Biochemist: Which surface of the target does this minibinder cover? The target is a VOC family protein from Alphaproteobacteria, or possibly one domain of it: MSKIYHIAVKVPDVDKAKVFYKNLFGFEELKQSKVRDHTSCHLTDGVIDLAIIQYDSEDSPEAGLSGAGPCIHHFGVEVTDLESSHKQLKEMGCEILSKPGILPIKFRSPFGVVAEISPTGYFDTKHKNG

The 74-residue binder starts as: GLEERIETLRSFFEQALEEIEEDEKLDEEQRRRFRRIRRRYERAKRRFGSISDEEILEMLFSLSVELDEIRGWD

The predicted pose of the binder on its target:
């Protein structure tokens, strides 16, 4: 059974937003890093990964996928059968946004909502700091 | 089971390697990191027969995360 493990919110200032969410809700900070054209801070409530994303600009390739300005940018689902789920995305009319082979697989539903699929365990590995 | 998951992840990772190798927009640092990841994967493949399926899966996940981090995606 697939499970939602990830929500990404787009913000103008990741350092201010993370302090806001940590103070208000007591979320634990897992990791902050610069990846490509954005800075991401991952918070958790122990179940869900909440990514707070600051893009370098609104002109960044992925910044506008869910509209301009602050928003819920996308959510992520861990799937038990990645190959089957990937095939079903295409069969159900989703637009695949990520390049072939790249994980997570980012897609837009026929209704325009951006989400991702990842294999079970991927997010745990992504957040390890060796 | 784990064997099928590993086969799927290997297929995805190798497809990603081909995609990035053909990407003319990578700068010199990104190309250097890509080549390092590729070499690590080739060396790791030689060990797949001698380590557990769980270890193989974790290595593939780690390599996939690193690959995602070095390539700016369109």
């Amino acid at each position: 059974m697939s499970k939602i493990y990830h929500i990404a919110v787009k913000v103008p200032d990741v350092d201010k937003a993370k302090v806001f969410y940590k103070n208000l809700f007591g979320f634990e900070e897992l990791k902050q890093s610069k990846v490509r054209d954005h800075t991401s801070c991952h918070l958790t409530d122990g179940v869900i990964d909440l990514a707070i994303i600051q893009y370098d600009s609104e002109d960044s390739p992925e910044a506008g996928l869910s509209g301009a300005g602050p928003c819920i940018h996308h959510f992520g689902v861990e799937v038990t059968d990645l190959e089957s789920s990937h095939k079903q995305l295409k069969e159900m009319g989703c637009e695949i946004l990520s390049k072939p082979g790249i994980l997570p697989i980012k897609f837009r539903s026929p209704f325009g909502v951006v989400a991702e699929i990842s294999p079970t365990g991927y997010f745990d590995t992504k957040h390890k700091n060796g | 089971g784990l064997e099928e998951r590993i086969e799927t992840l290997r297929s995805f990772f190798e497809q990603a390697l081909e995609e990035i190798e053909e990407d003319e927009k990578l700068d010199e640092e990104q190309r250097r990191r890509f080549r390092r990841i590729r070499r690590r994967y080739e060396r790791a493949k030689r060990r797949f027969g001698s380590i557990s399926d769980e270890e193989i899966l974790e290595m593939l996940f780690s390599l996939s995360v690193e690959l995602d981090e070095i390539r700016g995606w369109d």

Structural biologist: Its first helix lies along the target's Lys99 to Leu103 loop, with binder Phe12 reaching target Leu82, His86 and Ile105. Its third helix covers the target's Pro119 to Lys126 stretch and extends toward target Arg36. All structures and binding outcomes here are computed predictions, not assay measurements.

Biochemist: What are Arg5Tyr and Leu9Thr likely to do to binding?

Structural biologist: Likely diminish it greatly. Binder Arg5 hydrogen-bonds to the backbone of target Thr120, while binder Leu9 grazes target Leu82, Leu103 and Pro119. Polar threonine may suit that greasy patch poorly, but the candidate cannot be placed reliably, and either mutation could be responsible.

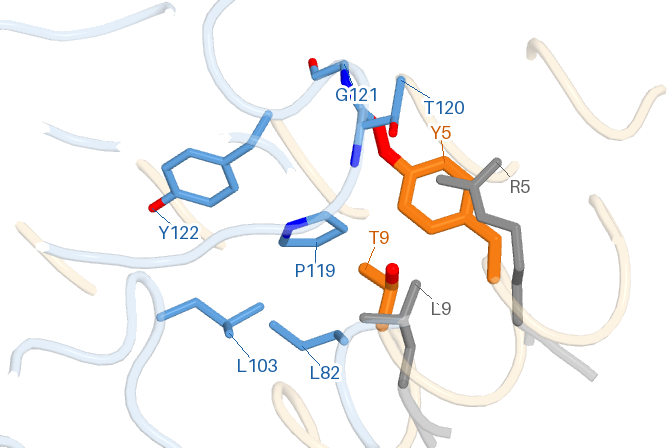
Arg5Tyr and Leu9Thr near target Leu82, Pro119 and Thr120, with old side chains gray, new ones orange and target residues blue. The close-ups each come from a single predicted structure, whose polar contacts are dashed; a bond that most other predictions lack is treated as absent in the text.

Biochemist: True or false: with Phe12Leu and Gln15Arg, it no longer binds as well as the parent sequence, our best so far.

Structural biologist: True, predicted binding is far weaker, with no dependable bound arrangement. Leucine may underfill the space occupied by binder Phe12, though replacing Gln15, which brushes target Pro100 and Gly101, could also matter.

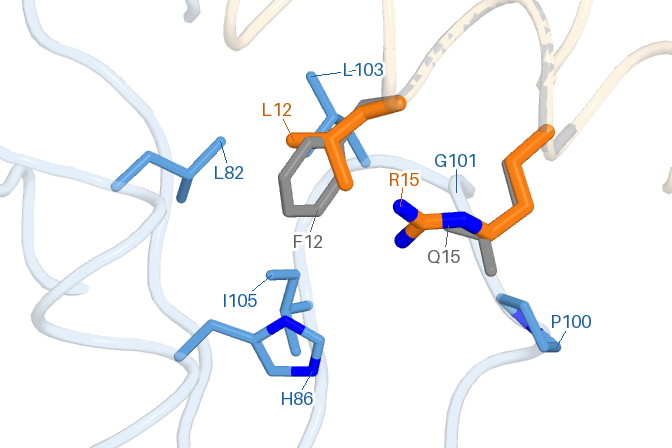
Phe12Leu and Gln15Arg, overlaid on the earlier pose, near target Leu82, His86 and Gly101.

Biochemist: Rank Glu19Ala plus Asp74Glu against the parent sequence: which binds more strongly?

Structural biologist: The candidate is predicted to be stronger and becomes the parent sequence. Binder Ala19 still rests against target Lys99, while position 74 loses its salt bridge to that lysine. Binder Ala16 gains a backbone hydrogen bond with target Pro100, and binder Asp23 meets target Lys99. Perhaps the smaller alanine lets the helix settle against the loop.

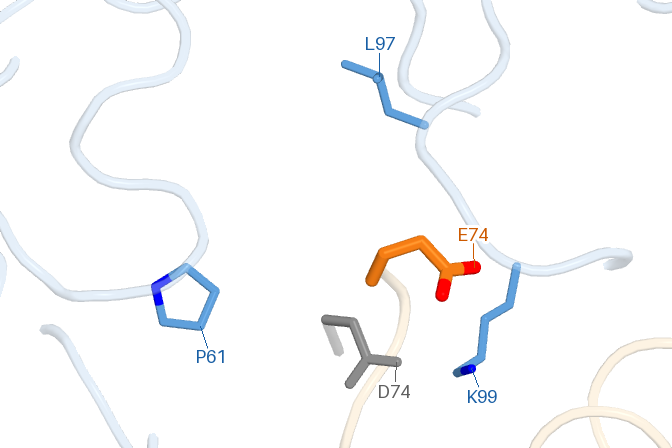
Asp74Glu near target Pro61, Leu97 and Lys99.

Biochemist: Do Arg5Ala, Ala16Arg and Arg71Glu make it a better binder?

Structural biologist: No, a far worse one in the prediction. Binder Ala5 loses the bond to target Thr120, Arg16 still lies against target Gly101 and Ile102, and Glu71 only skims the target. Binder Ala19 and Asp23 both lose target Lys99, so the bulk at 16 may displace the helix.

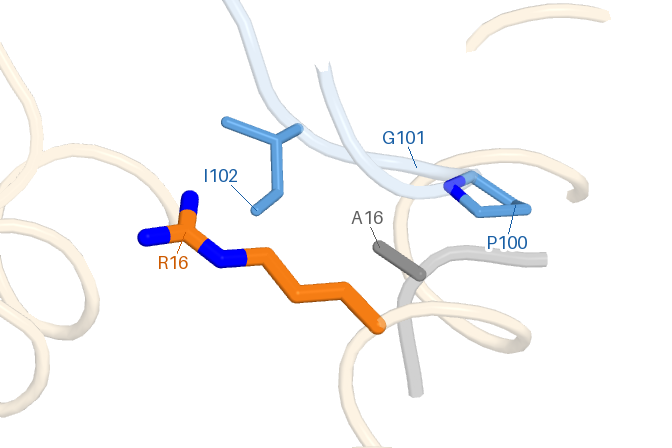
Ala16Arg beside target Pro100, Gly101 and Ile102.

Biochemist: Do Arg5Gln, Ile70Val and Gly72Val make it stickier?

Structural biologist: No, it is modelled as less sticky. Binder Gln5 loses the hydrogen bond to target Thr120, and Val72 loses glycine's backbone bond to target Lys99, possibly because valine restricts the loop's shape. Binder position 70 has little contact to lose.

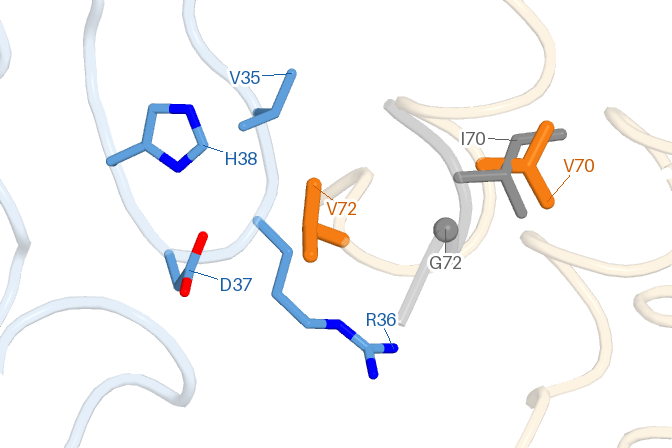
Gly72Val and Ile70Val near target Val35 and Arg36, with the old binder overlaid on the new pose.

Biochemist: Pick the word for Gln15Met, Phe61Ser and Trp73Gln: stronger or weaker?

Structural biologist: Weaker, by a large predicted margin. Binder Phe61 covers target Pro119, Gly121, Tyr122 and Thr125, and binder Trp73 hydrogen-bonds to target Glu62. Removing both rings probably sacrifices considerable packing, but the candidate's placement is too uncertain to show new contacts.

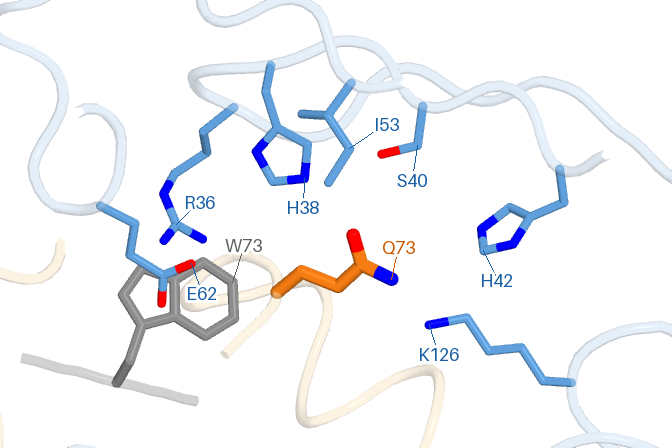
Trp73Gln, overlaid on the earlier pose, near target Arg36, His38 and Glu62.

Biochemist: What are Ser11Arg and Phe61Leu likely to do?

Structural biologist: Likely enhance binding, and both carry forward. Binder Ser11 has no lasting partner, whereas the longer, positive arginine forms a salt bridge with target Glu83. Binder Leu61 keeps the packing against target Pro119, Gly121 and Thr125. Either mutation could supply the gain.

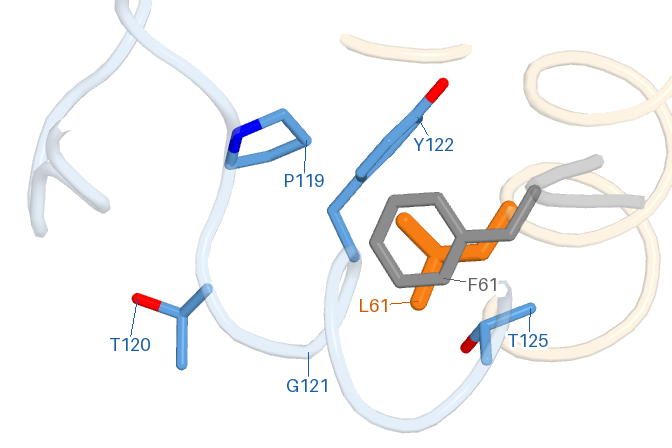
Phe61Leu beside target Pro119, Gly121, Tyr122 and Thr125.

Biochemist: True or false: with Leu67Met, it no longer binds as well.

Structural biologist: False; it is expected to bind about as well, and the parent sequence stays. Binder Leu67 makes no consistent contact here, and the similarly hydrophobic methionine merely brushes target Ile102.

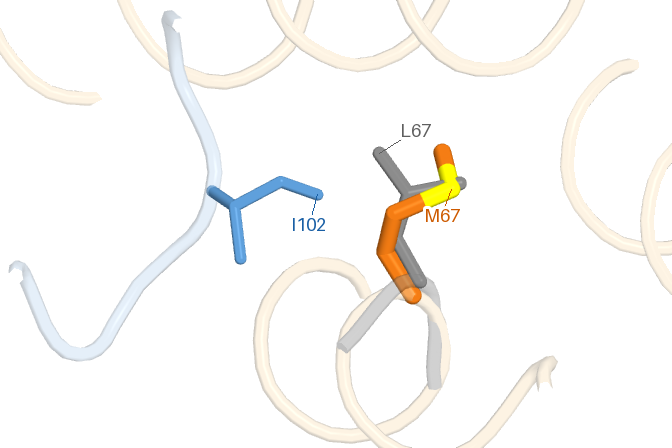
Leu67Met near target Ile102.

Biochemist: How do Phe12Tyr, Ile70Val and Arg71Val rank against the parent sequence?

Structural biologist: The candidate appears stronger in the prediction, so all three are kept. Binder Tyr12 retains aromatic packing and adds a hydrogen bond to target His86. Binder Arg71 sits near the target's positive Arg36 and Lys99; valine plausibly relieves that repulsion while nestling against target Lys99 and Ile102. Binder Val70 makes only glancing contact.

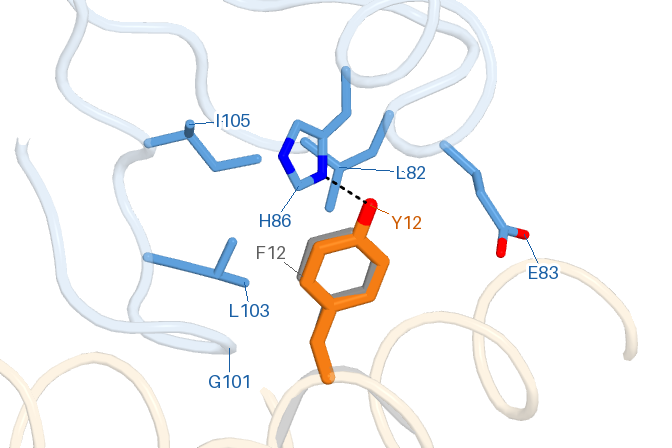
Phe12Tyr among target Leu82, His86, Gly101 and Leu103.

Biochemist: Do Leu61Tyr and Leu67Val make a better binder?

Structural biologist: No, a far worse one, as modelled. Binder Tyr61 reaches more of the target than leucine does, even hydrogen-bonding to the backbone of target Thr120. However, binder Val67 nearly loses target Ile102, and binder Leu9 loses target Pro119. The larger ring may gain contacts at its neighbors' expense.

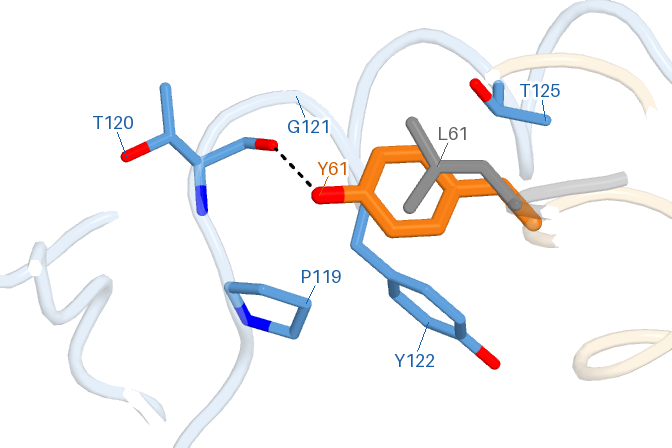
Leu61Tyr beside target Pro119, Thr120 and Tyr122.

Biochemist: Is it stickier with Arg5Tyr and Ala16Tyr?

Structural biologist: No, it is predicted to be much less sticky. Binder Tyr5 keeps the bond to target Thr120, and Tyr16 still meets target Gly101 and Ile102. Binder Gln15 and Leu67 lose their packing on that loop, suggesting that a big residue at 16 props the surfaces apart.

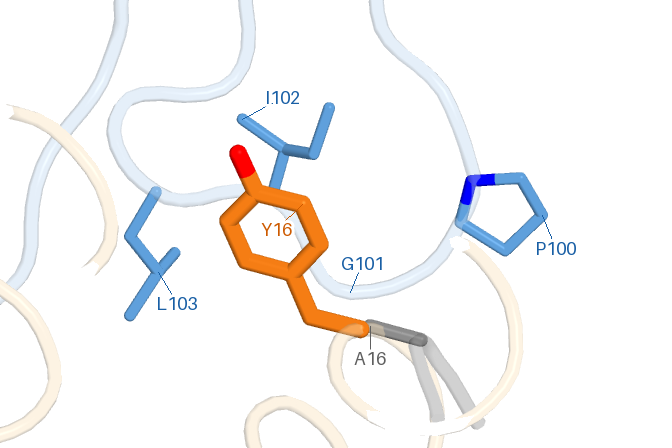
Ala16Tyr beside target Gly101 and Ile102.

Biochemist: Stronger or weaker with Leu9Phe and Gln15Ala?

Structural biologist: Weaker, by prediction. Binder Phe9 keeps target Pro119 and adds target Leu82 and Leu103, but Ala15 hardly reaches target Pro100 and Gly101, where glutamine rests. That loss, or crowding by the ring, may outweigh the added packing.

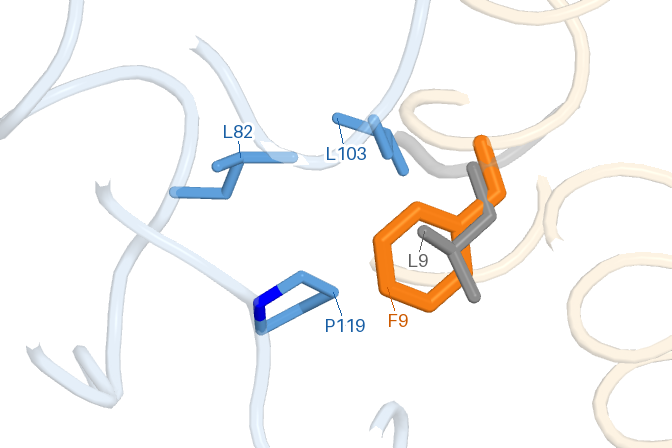
Leu9Phe near target Leu82, Leu103 and Pro119.

Biochemist: What are Ala19Asp, Ser62Ala and Leu67Val likely to do?

Structural biologist: Likely diminish binding. Binder Asp19 stays against target Pro100, but Ala62 lacks the hydroxyl that bonds to target Asn129, and the shorter Val67 again draws back from target Ile102. Any of the three could contribute.

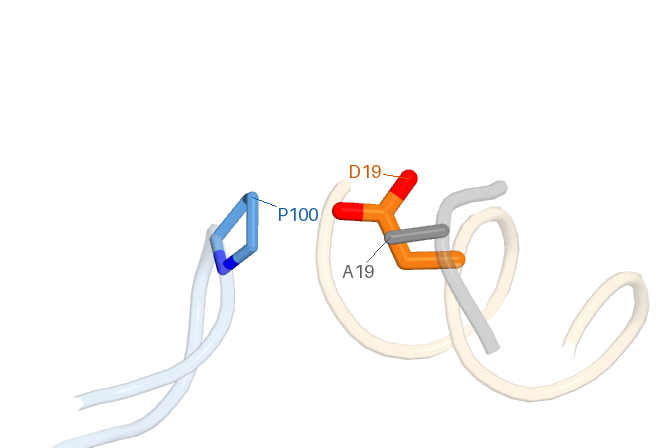
Ala19Asp beside target Pro100.

Biochemist: True or false: with Tyr12Asp, it no longer binds as well.

Structural biologist: True, computed binding is far weaker. Aspartate gives up the ring's packing and its hydrogen bond to target His86, only grazing target Leu82 and Gly101. This lone mutation suggests that a short, charged side chain cannot satisfy the largely nonpolar site.

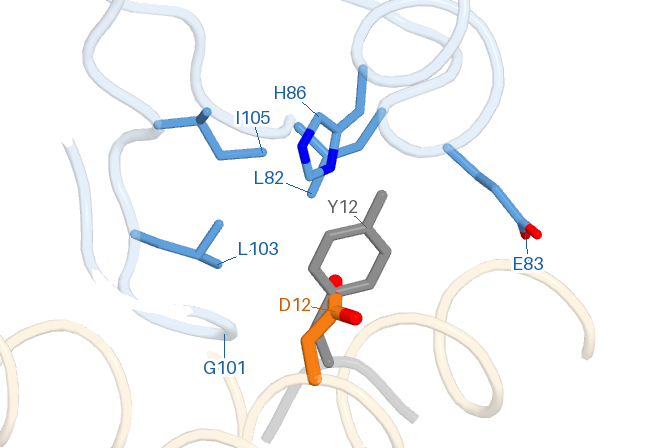
Tyr12Asp among target Leu82, His86, Gly101 and Leu103.

Biochemist: Which binds more strongly, Glu66Gly or the parent sequence?

Structural biologist: Neither; the predictions look equivalent, so the parent sequence stands. Binder Glu66 only skims target Asn129, so glycine probably forfeits little by losing that contact.

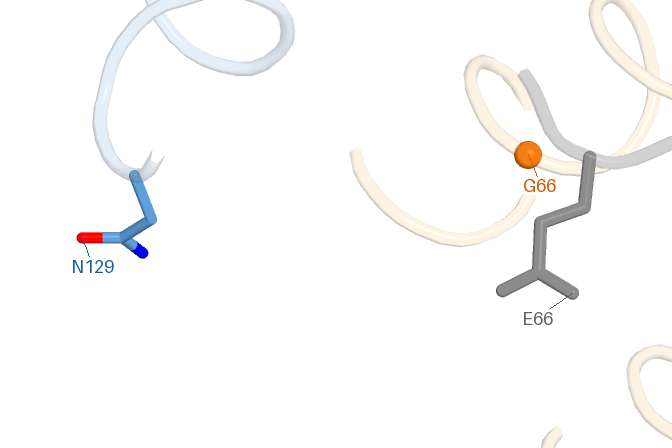
Glu66Gly near target Asn129.

Biochemist: Does Asp68Ala make it a better binder?

Structural biologist: Yes, it is predicted to, and it joins the parent sequence. Binder Asp68 makes a salt bridge and a backbone hydrogen bond with target Arg36; alanine just brushes target Leu103 and Tyr122. Those local changes don't explain the gain. The binder may reseat, since its Ile20 now meets target Ile102 and its Leu61 regains target Pro119. A bridge from binder Glu69 to target Lys31 also forms, but appears in poorer candidates too.

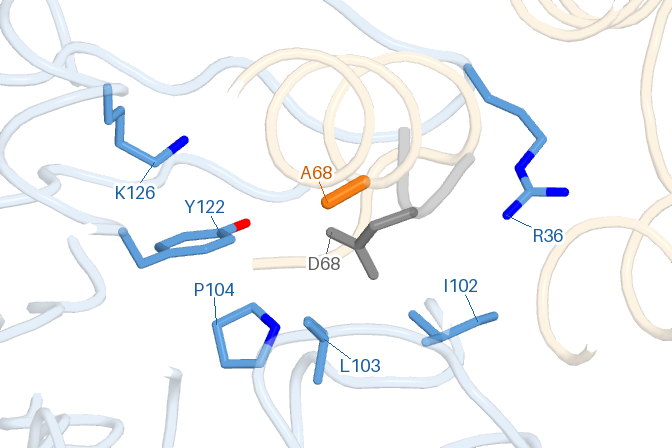
Asp68Ala near target Arg36, Ile102, Leu103 and Tyr122.

Biochemist: Do Glu3Arg and Glu4Ala make it stickier?

Structural biologist: No, about equally sticky as modelled, and neither is kept. Neither binder position engages the target before or after.

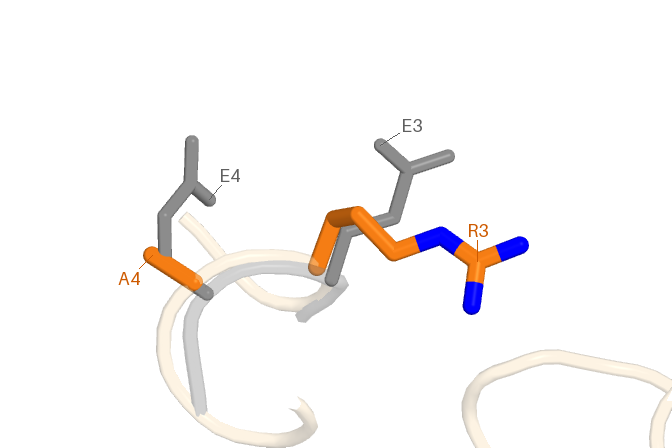
Glu3Arg and Glu4Ala, with no target residue close enough to draw.

Biochemist: Which sequence is best overall?

Structural biologist: The one carrying Ser11Arg, Phe12Tyr, Glu19Ala, Phe61Leu, Asp68Ala, Ile70Val, Arg71Val and Asp74Glu. It has a confidently modelled interface and is predicted to bind far better than the start: GLEERIETLRRYFEQALEAIEEDEKLDEEQRRRFRRIRRRYERAKRRFGSISDEEILEMLLSLSVELAEVVGWE

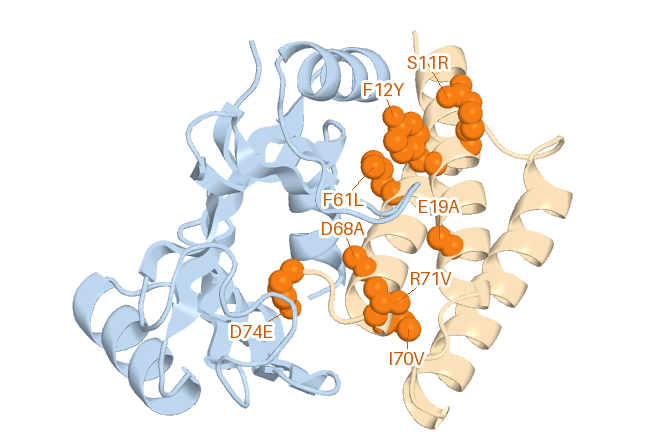
The final complex, with the target pale blue, the binder pale orange and side chains that differ from the start as orange spheres.

Biochemist: So what does this target want from a binder?

Structural biologist: On the first helix, the predictions favor an aromatic at 12, particularly tyrosine bonding to target His86. They favor arginines at 5 and 11, for target Thr120 and Glu83 respectively, and alanines at 16 and 19 beside the target's loop.

On the third helix, they favor leucine at 61 and valine at 65 against the target's Pro119 to Lys126 stretch, serine at 62 for target Asn129, alanine at 68 and an uncharged residue at 71. Binder Asp23 and Glu69 pair with target lysines, while binder Trp73 and Glu74 add packing and hydrogen bonds at the tail.

They disfavor shrinking binder position 12, bulk at 16, replacing Arg5, serine or tyrosine at 61, and valine at 67. Among these preferences, only Tyr12Asp and Asp68Ala are isolated by single mutations; the rest are inferred from combined mutations and modelled contacts.